The target is a transcription regulator PadR N-terminal domain-containing protein.

Target sequence: MDTEPHLKKFQKELAAGTVSLVLLAVLARSDEPLYGYQIAKRLEQTGDPLLGGRQSALYPVLRNLSAAGLAESHVEPSVAGPPRRYYRITALGRAVLDAWLATWNTTRDTVDSVLKGLPK

Starting nanobody, numbered sequentially along the chain: EVQLVESGGGVVQPGGSLRLSCAASGFTIGNETIHWVRQAPGKGPEWVSSILRTGGATLYADSVKGRFTISRDNSKNTLYLQMNSLRPEDTALYYCARTVPIESGGDTLAGFFNYSSQGTLVTVSS

A model of the two together, with the target as the first chain:
């Protein structure tokens, strides 16, 4: 039986569970609002494979964060191109991020503890 | 069992003050980010304030900044909201809440808070 579909499914589930945390963190570390290309570039610079090279995958997540009030956006005209939508974290987003970091640290430690005895 | 119990609500005139309390049991309040959330009659939930797990930093909605102060007393495992210069638009049911897990959030503000209590009613009327 081919194992490729199981690995792809696992990778997709990991991404779905973590992308909101990672996007909020990218916005929180920036002093400036960021548009989609800049966010994707920062994810690549951190070595994060979450998007799999697909910048279009981040926009539904940014829209959901904005609708929930964790991020906010504004549109700026561009001199040489189409208008760009910029995002930044809100105060509520910072509070939620702080709580999620605690959950992530616990999850990481738990998973690592359970996996520790397995062969590499 | 995790519980949060709010108290201290009441009726006050505009310009008045109240202090809300939120007693926690089943977990240590200082180890978590805790929020105050309010719901006015006929409206959806509104985030008011949070005290962060990391460093105890405090955050406020623009509508309450400078008037409300969030704090905690770890020895009593209790969260507080000091509300000063109260206005009629502060009338609401006030809850303290923990944050839902990462995967449970969704696309609404209400989806990021774990409501487990009755709340305490604050009425500001002339």
């Amino acid at each position: 039986m081919d194992t490729e579909p199981h690995l792809k499914k696992f990778q997709k589930e990991l991404a779905a569970g973590t992308v909101s945390l990672v996007l909020l963190a990218v916005l929180a570390r920036s002093d400036e609002p960021l548009y989609g290309y800049q966010i994707a570039k920062r994810l690549e610079q951190t070595g994060d494979p979450l998007l799999g090279g697909r910048q279009s995958a981040l926009y539904p997540v940014l829209r959901n964060l904005s609708a929930a009030g964790l991020a906010e956006s504004h549109v700026e005209p561009s001199v040489a191109g189409p208008p760009r939508r910029y995002y930044r974290i809100t105060a509520l987003g910072r509070a939620v991020l702080d709580a999620w970091l605690a959950t992530w640290n616990t999850t990481r430690d738990t998973v690592d503890s359970v996996l520790k005895g397995l062969p590499k | 069992e995790v519980q949060l119990v709010e108290s201290g609500g009441g009726v006050v005139q505009p310009g008045g003050s109240l202090r809300l309390s939120c007693a926690a049991s089943g977990f240590t309040i200082g180890n978590e980010t805790i929020h105050w959330v309010r719901q006015a009659p006929g409206k959806g939930p509104e985030w008011v304030s949070s005290i962060l797990r990391t460093g105890g930093a405090t955050l406020y909605a623009d509508s309450v900044k400078g008037r409300f102060t969030i704090s905690r007393d770890n020895s009593k495992n209790t969260l507080y909201l000091q509300m000063n210069s109260l206005r009629p638009e502060d009338t609401a049911l006030y809850y303290c809440a923990r944050t839902v897990p990462i995967e449970s959030g969704g696309d609404t503000l209400a989806g990021f808070f774990n409501y487990s209590s009755q709340g305490t009613l604050v009425t500001v009327s002339s």

All structures and outcomes described here were predicted by computation, and none was measured in an experiment.

## Round 1: T33S and F112L

The binder received T33S in its first binding loop (CDR1) and F112L in its third (CDR3). T33 had hydrogen-bonded to target D98 and rested against A99, while F112 had contacted target A68, L70 and W100.

Predicted binding was greatly reduced, and the starting sequence remained the working design. The variant could not be placed reliably on the target, so its contacts were unknown. Both edits removed nonpolar bulk, but this round could not separate their effects.

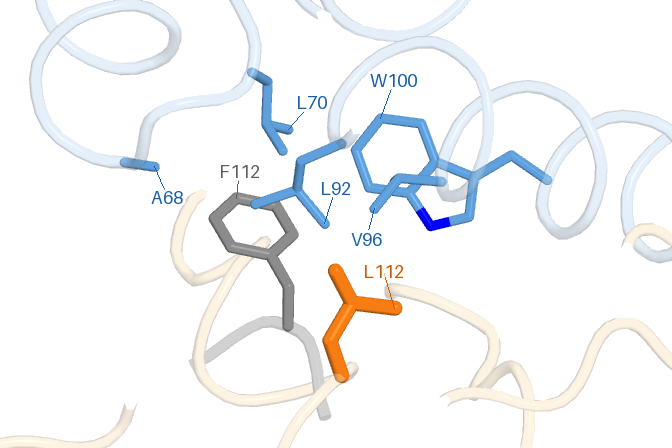
F112L near target A68, L70, L92, V96 and W100, with the variant overlaid on the earlier design's pose (old side chain gray, new one orange, target residues blue). Only one of the repeated predictions is pictured each time, with dashes for its possible hydrogen bonds; the description keeps to bonds found in a majority of the models.

## Round 2: H35T and T54H

H35T shortened a binder side chain that lay against target A95, and T54H replaced a CDR2 residue that hydrogen-bonded to target D98.

The pair was computed to be strongly unfavorable and was dropped. No dependable bound arrangement emerged. Threonine may have left a gap over target A95, or histidine may have fitted poorly beside D98.

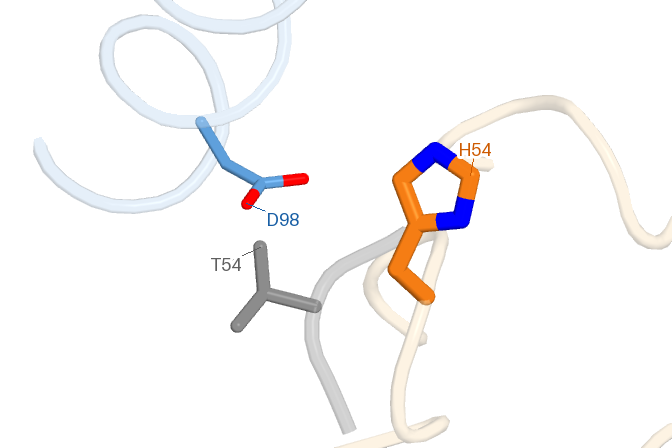
T54H beside target D98.

## Round 3: L52Y and I102V

Binder L52, in CDR2, had touched target A95 and D98, and I102, in CDR3, had touched target L21 and W100. L52Y enlarged the first side chain and I102V trimmed the second.

Together they sharply reduced predicted binding, and neither was kept. The modelled complex was too uncertain to reveal new contacts. Crowding by tyrosine and looser packing by valine were both plausible causes.

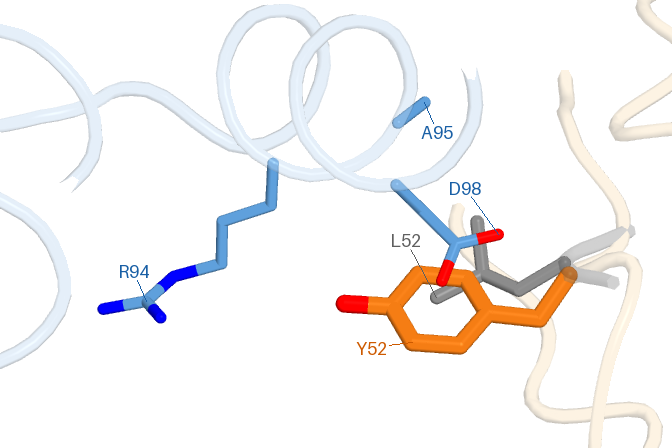
L52Y near target R94, A95 and D98, with the variant overlaid on the earlier design's pose.

## Round 4: F112L

F112L was now made alone, removing the binder's aromatic ring from beside target A68, L70 and W100.

Predicted binding improved, and the edit entered the working design. L112 still met target A68 and L70 but no longer W100, and binder T33 gained a contact with target A95. The smaller, branched side chain may have let the binder settle more comfortably. This also suggested that the loss in round 1 came from T33S, either by itself or in combination with F112L.

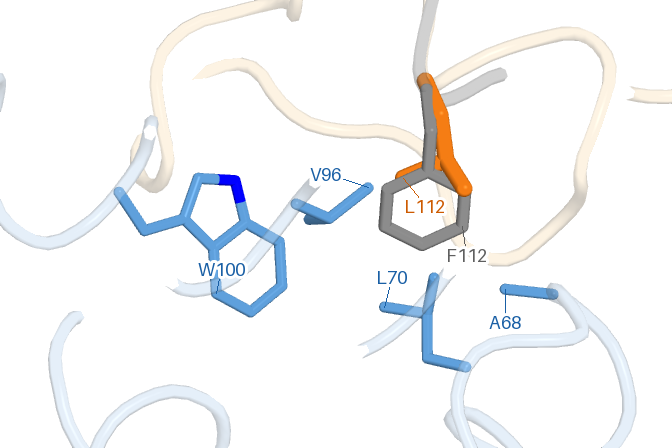
F112L among target A68, L70, V96 and W100.

## Round 5: L112M

L112M exchanged the binder leucine lying against target A68 and L70 for a longer, unbranched side chain.

The edit was computed to be highly unfavorable, so leucine stayed. Methionine reached the same target residues, and the contacts therefore did not explain the drop. Since phenylalanine, leucine and methionine are all hydrophobic, shape probably mattered here, and methionine's flexibility may have added a cost.

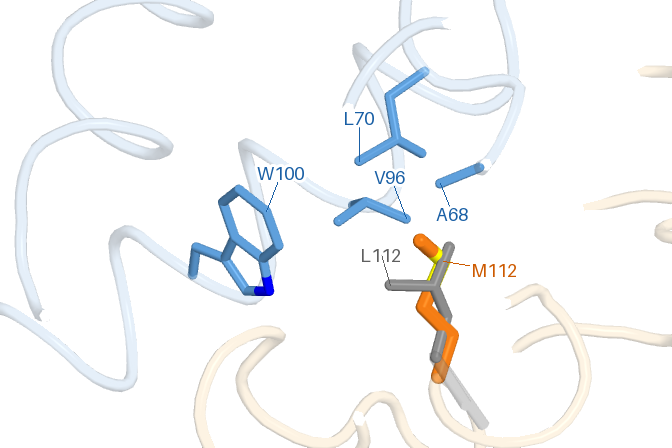
L112M among target A68, L70, V96 and W100.

## Round 6: I102P and S104F

I102P and S104F both fell in the binder's CDR3. I102 had leaned on target L21 and W100, whereas S104 had no persistent partner on the target.

The combination improved predicted binding, and both edits were carried forward. P102 retained the contact with target W100 but not L21, F104 found no lasting contact, and binder L112 now also reached target L92. Proline restricts the backbone and may have steadied the loop, although this round alone could not assign the gain to either edit.

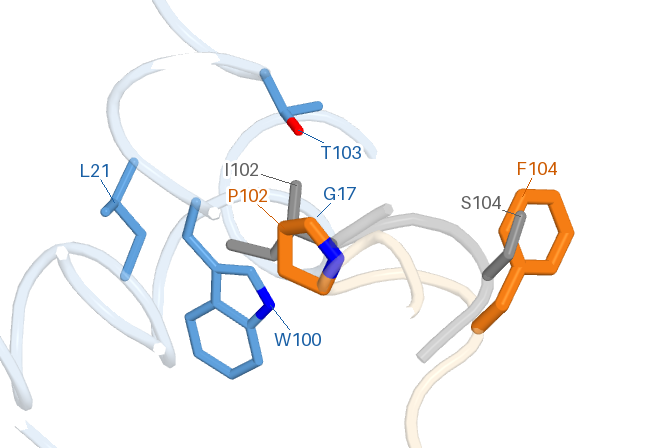
I102P and S104F with target G17, L21, W100 and T103.

## Round 7: F104A

F104A removed the ring from binder F104, which had made no consistent contact with the target.

Predicted binding was essentially unchanged, and the working design kept F104. Alanine did not engage the target either. The ring thus seemed dispensable, making I102P the likelier source of the previous gain, though a benefit from losing serine was not excluded.

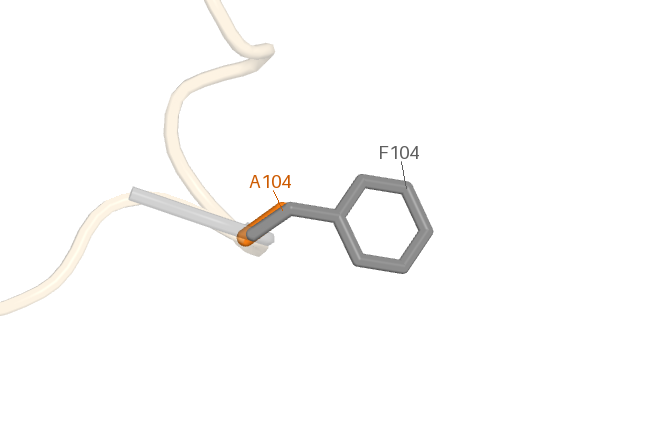
F104A, with no target residue near enough to be drawn.

## Round 8: E103G

E103G took an acidic side chain out of CDR3, where binder E103 had formed no stable contact with the target.

This was computed to be favorable, and G103 joined the working design. The glycine only grazed target A16, and binder T33 lost its contact with target A95, so the contacts offered little explanation. Glycine may have eased the backbone turn after P102, or removing the charge may have made it less costly to bring the loop near a nonpolar surface.

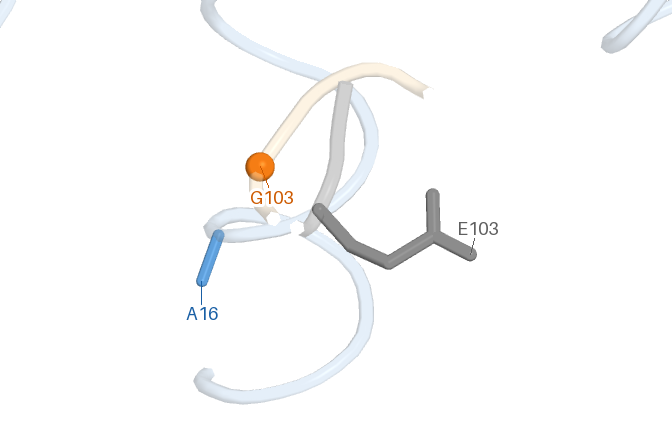
E103G near target A16.

## Round 9: F104A beside G103

F104A was tested again, now with glycine as its neighbor. Binder F104 still had no regular partner on the target.

Once more, predicted binding was about unchanged, and F104 was retained. A104 made no lasting contact, supporting the view that this side chain contributed little whether glutamate or glycine preceded it.

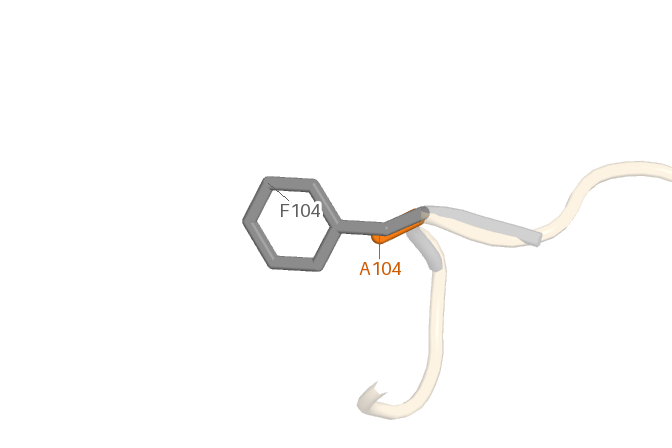
F104A, with no target residue within drawing distance.

## Round 10: D107Q

Binder D107, in CDR3, had rested against N64 on a target helix. D107Q replaced it with a longer, neutral amide.

The edit was computed to be roughly neutral and was not adopted. Q107 touched target N64 just as aspartate had, suggesting that this contact did not depend on a negative charge.

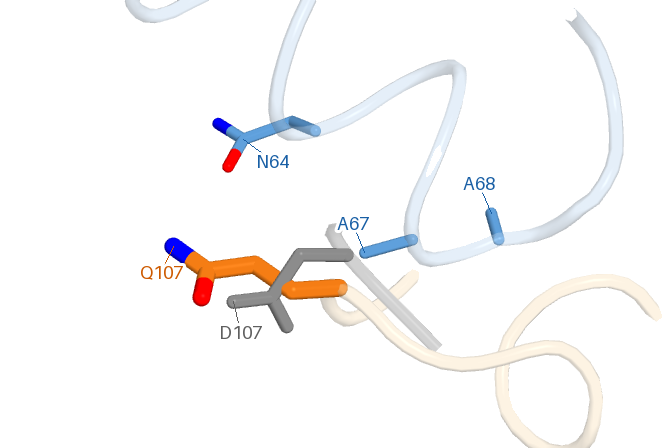
D107Q near target N64, A67 and A68.

## Round 11: R53K and D107L

R53K in CDR2 was paired with D107L. Binder R53 had hydrogen-bonded through its own backbone to target D98, bonded to the backbone of D98 as well, and lain against A102. Binder D107 had touched target N64.

The pair left predicted binding largely unchanged, and the working design stood. K53 kept its own backbone bond and the A102 contact but lost the bond to the target backbone. L107 reached target N64, L65 and W100. Meanwhile, binder L109 and L112 lost touch with target L92, and L112 also with A68. Gains and losses may have offset each other.

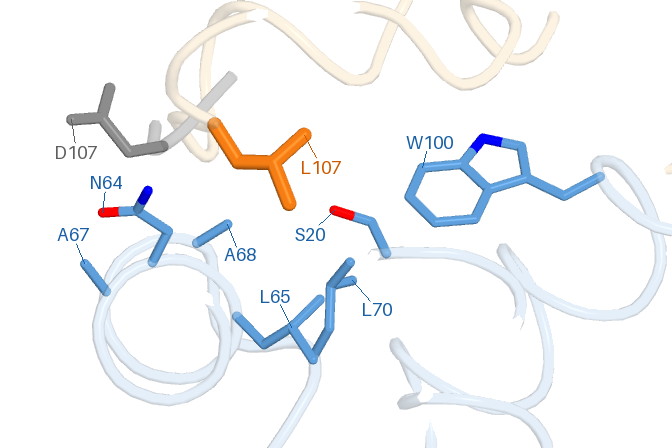
D107L among target residues including N64, L65, A68 and W100.

## Round 12: G106L and D107F

G106L and D107F placed adjacent hydrophobic side chains in CDR3. Binder G106 had lacked a steady contact, and D107 had met target N64.

Predicted binding was practically unchanged, so neither edit was carried forward. L106 reached target W100, F107 stayed against N64, and binder T33 regained target A95. Any benefit of the extra packing may have been cancelled by the loss of glycine's backbone freedom.

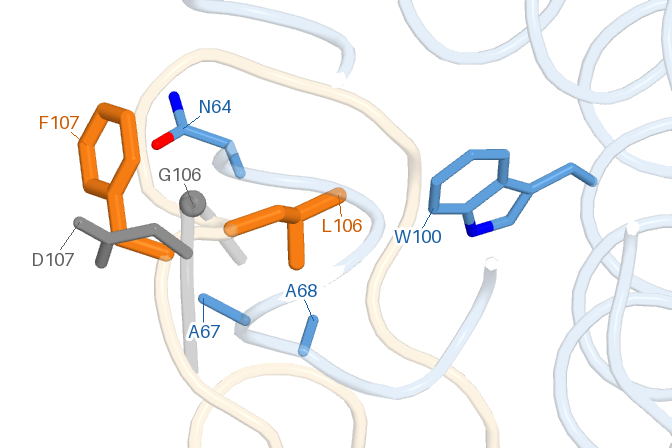
G106L and D107F near target N64, A67, A68 and W100.

## Round 13: T54R

T54R introduced a positive charge into CDR2. Binder T54, which had hydrogen-bonded to target D98 in the starting design, only brushed it in the working design.

The computed effect was close to neutral, and threonine remained. R54 likewise made only glancing contact with target D98, while binder T33 picked up target A95. Arginine can form a salt bridge with aspartate, but the geometry here apparently did not support one.

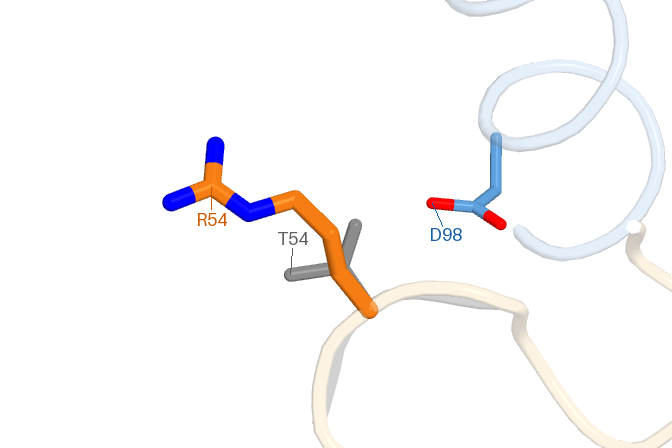
T54R beside target D98.

## Round 14: L52Y and P101Y

L52Y and P101Y put tyrosines into CDR2 and CDR3. Binder L52 had sat against target A95 and D98, and P101 against target T103.

Predicted binding was reduced by a wide margin, and both edits were discarded. Y52 added target R94 to the earlier contacts and Y101 added W100. However, binder D107 lost target N64, and binder L109 and L112 lost target L92. The larger rings may have displaced CDR3, or losing proline may have loosened it. L52Y had also figured in the large loss of round 3, which made it a suspect, although it was not tested alone.

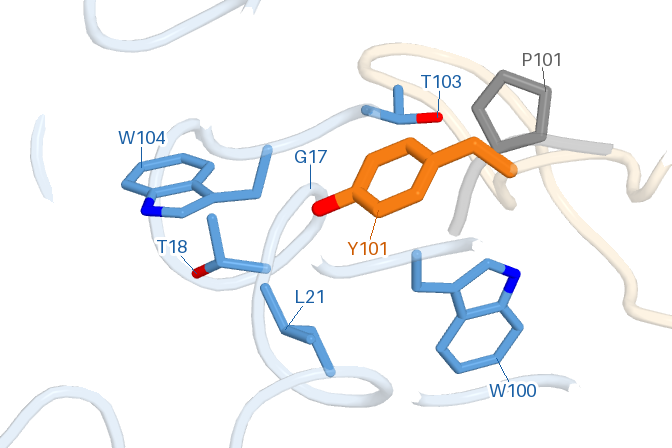
P101Y among target residues including L21, W100, T103 and W104.

## Round 15: R53L

R53L replaced the binder arginine that hydrogen-bonded with target D98 and lay against A102.

With leucine, predicted binding was nearly unchanged, and the working design kept R53. L53 preserved only the hydrogen bond from its own backbone to target D98. Arginine, lysine and leucine all made that bond, suggesting that the main chain mattered more here than the side chain.

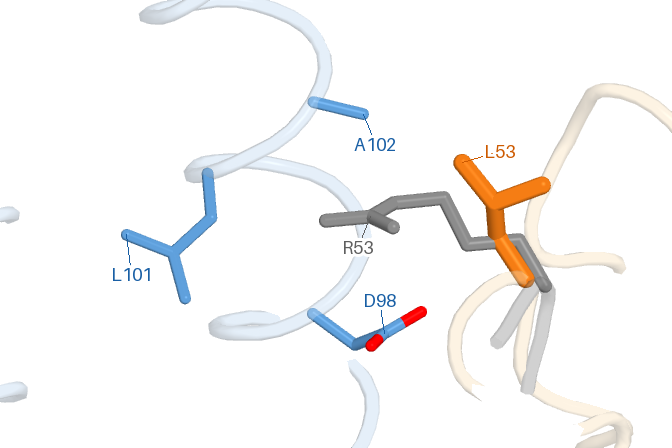
R53L near target D98, L101 and A102.

## The resulting design

The best design was the working design from round 8, carrying I102P, E103G, S104F and F112L. Its predicted binding was greatly improved over the start, and its interface was modelled with confidence.

Final sequence: EVQLVESGGGVVQPGGSLRLSCAASGFTIGNETIHWVRQAPGKGPEWVSSILRTGGATLYADSVKGRFTISRDNSKNTLYLQMNSLRPEDTALYYCARTVPPGFGGDTLAGLFNYSSQGTLVTVSS

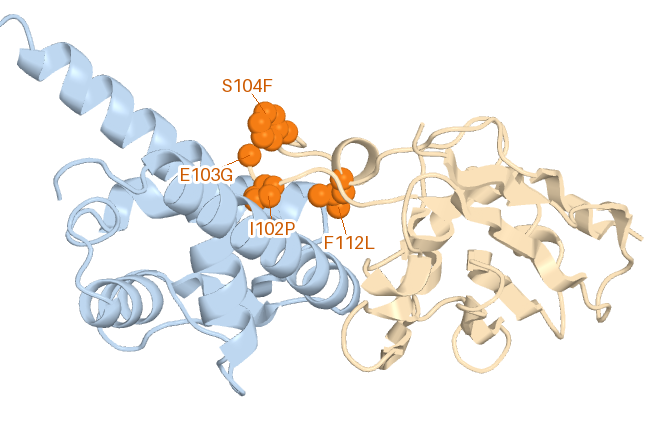
The whole final complex, with the target pale blue, the binder pale orange and the side chains that differ from the start shown as orange spheres.

## What the predictions favor

The predictions favored a binder that covered the largely nonpolar target helix from A91 to T103. Binder W47, L109, L112 and F113 gathered around target L92, while binder H35, L52 and L59 covered target A95. Binder T99 met target V96 and A99, and binder P101 met target T103. Hydrogen bonds ran from binder T33 and the R53 backbone to target D98, with another backbone bond from binder V100 to target W100.

The clearest side-chain preference was at binder position 112, facing target A68, L70 and L92, where leucine was favored over phenylalanine and strongly over methionine. Glycine was preferred to glutamate at 103, and proline at 102, against target W100, was probably helpful. Binder positions 53, 54, 104, 106 and 107 accepted quite different side chains in at least some variants, but added contacts or charge there brought no predicted gain.

Besides L112M, the predictions argued against T33S and the pair H35T and T54H, and against L52Y combined with either I102V or P101Y. Because those edits came in pairs, individual blame remained uncertain. The cautious choice for this target was to keep binder T33, H35, L52 and P101, and to value a close fit against the helix above extra bulk.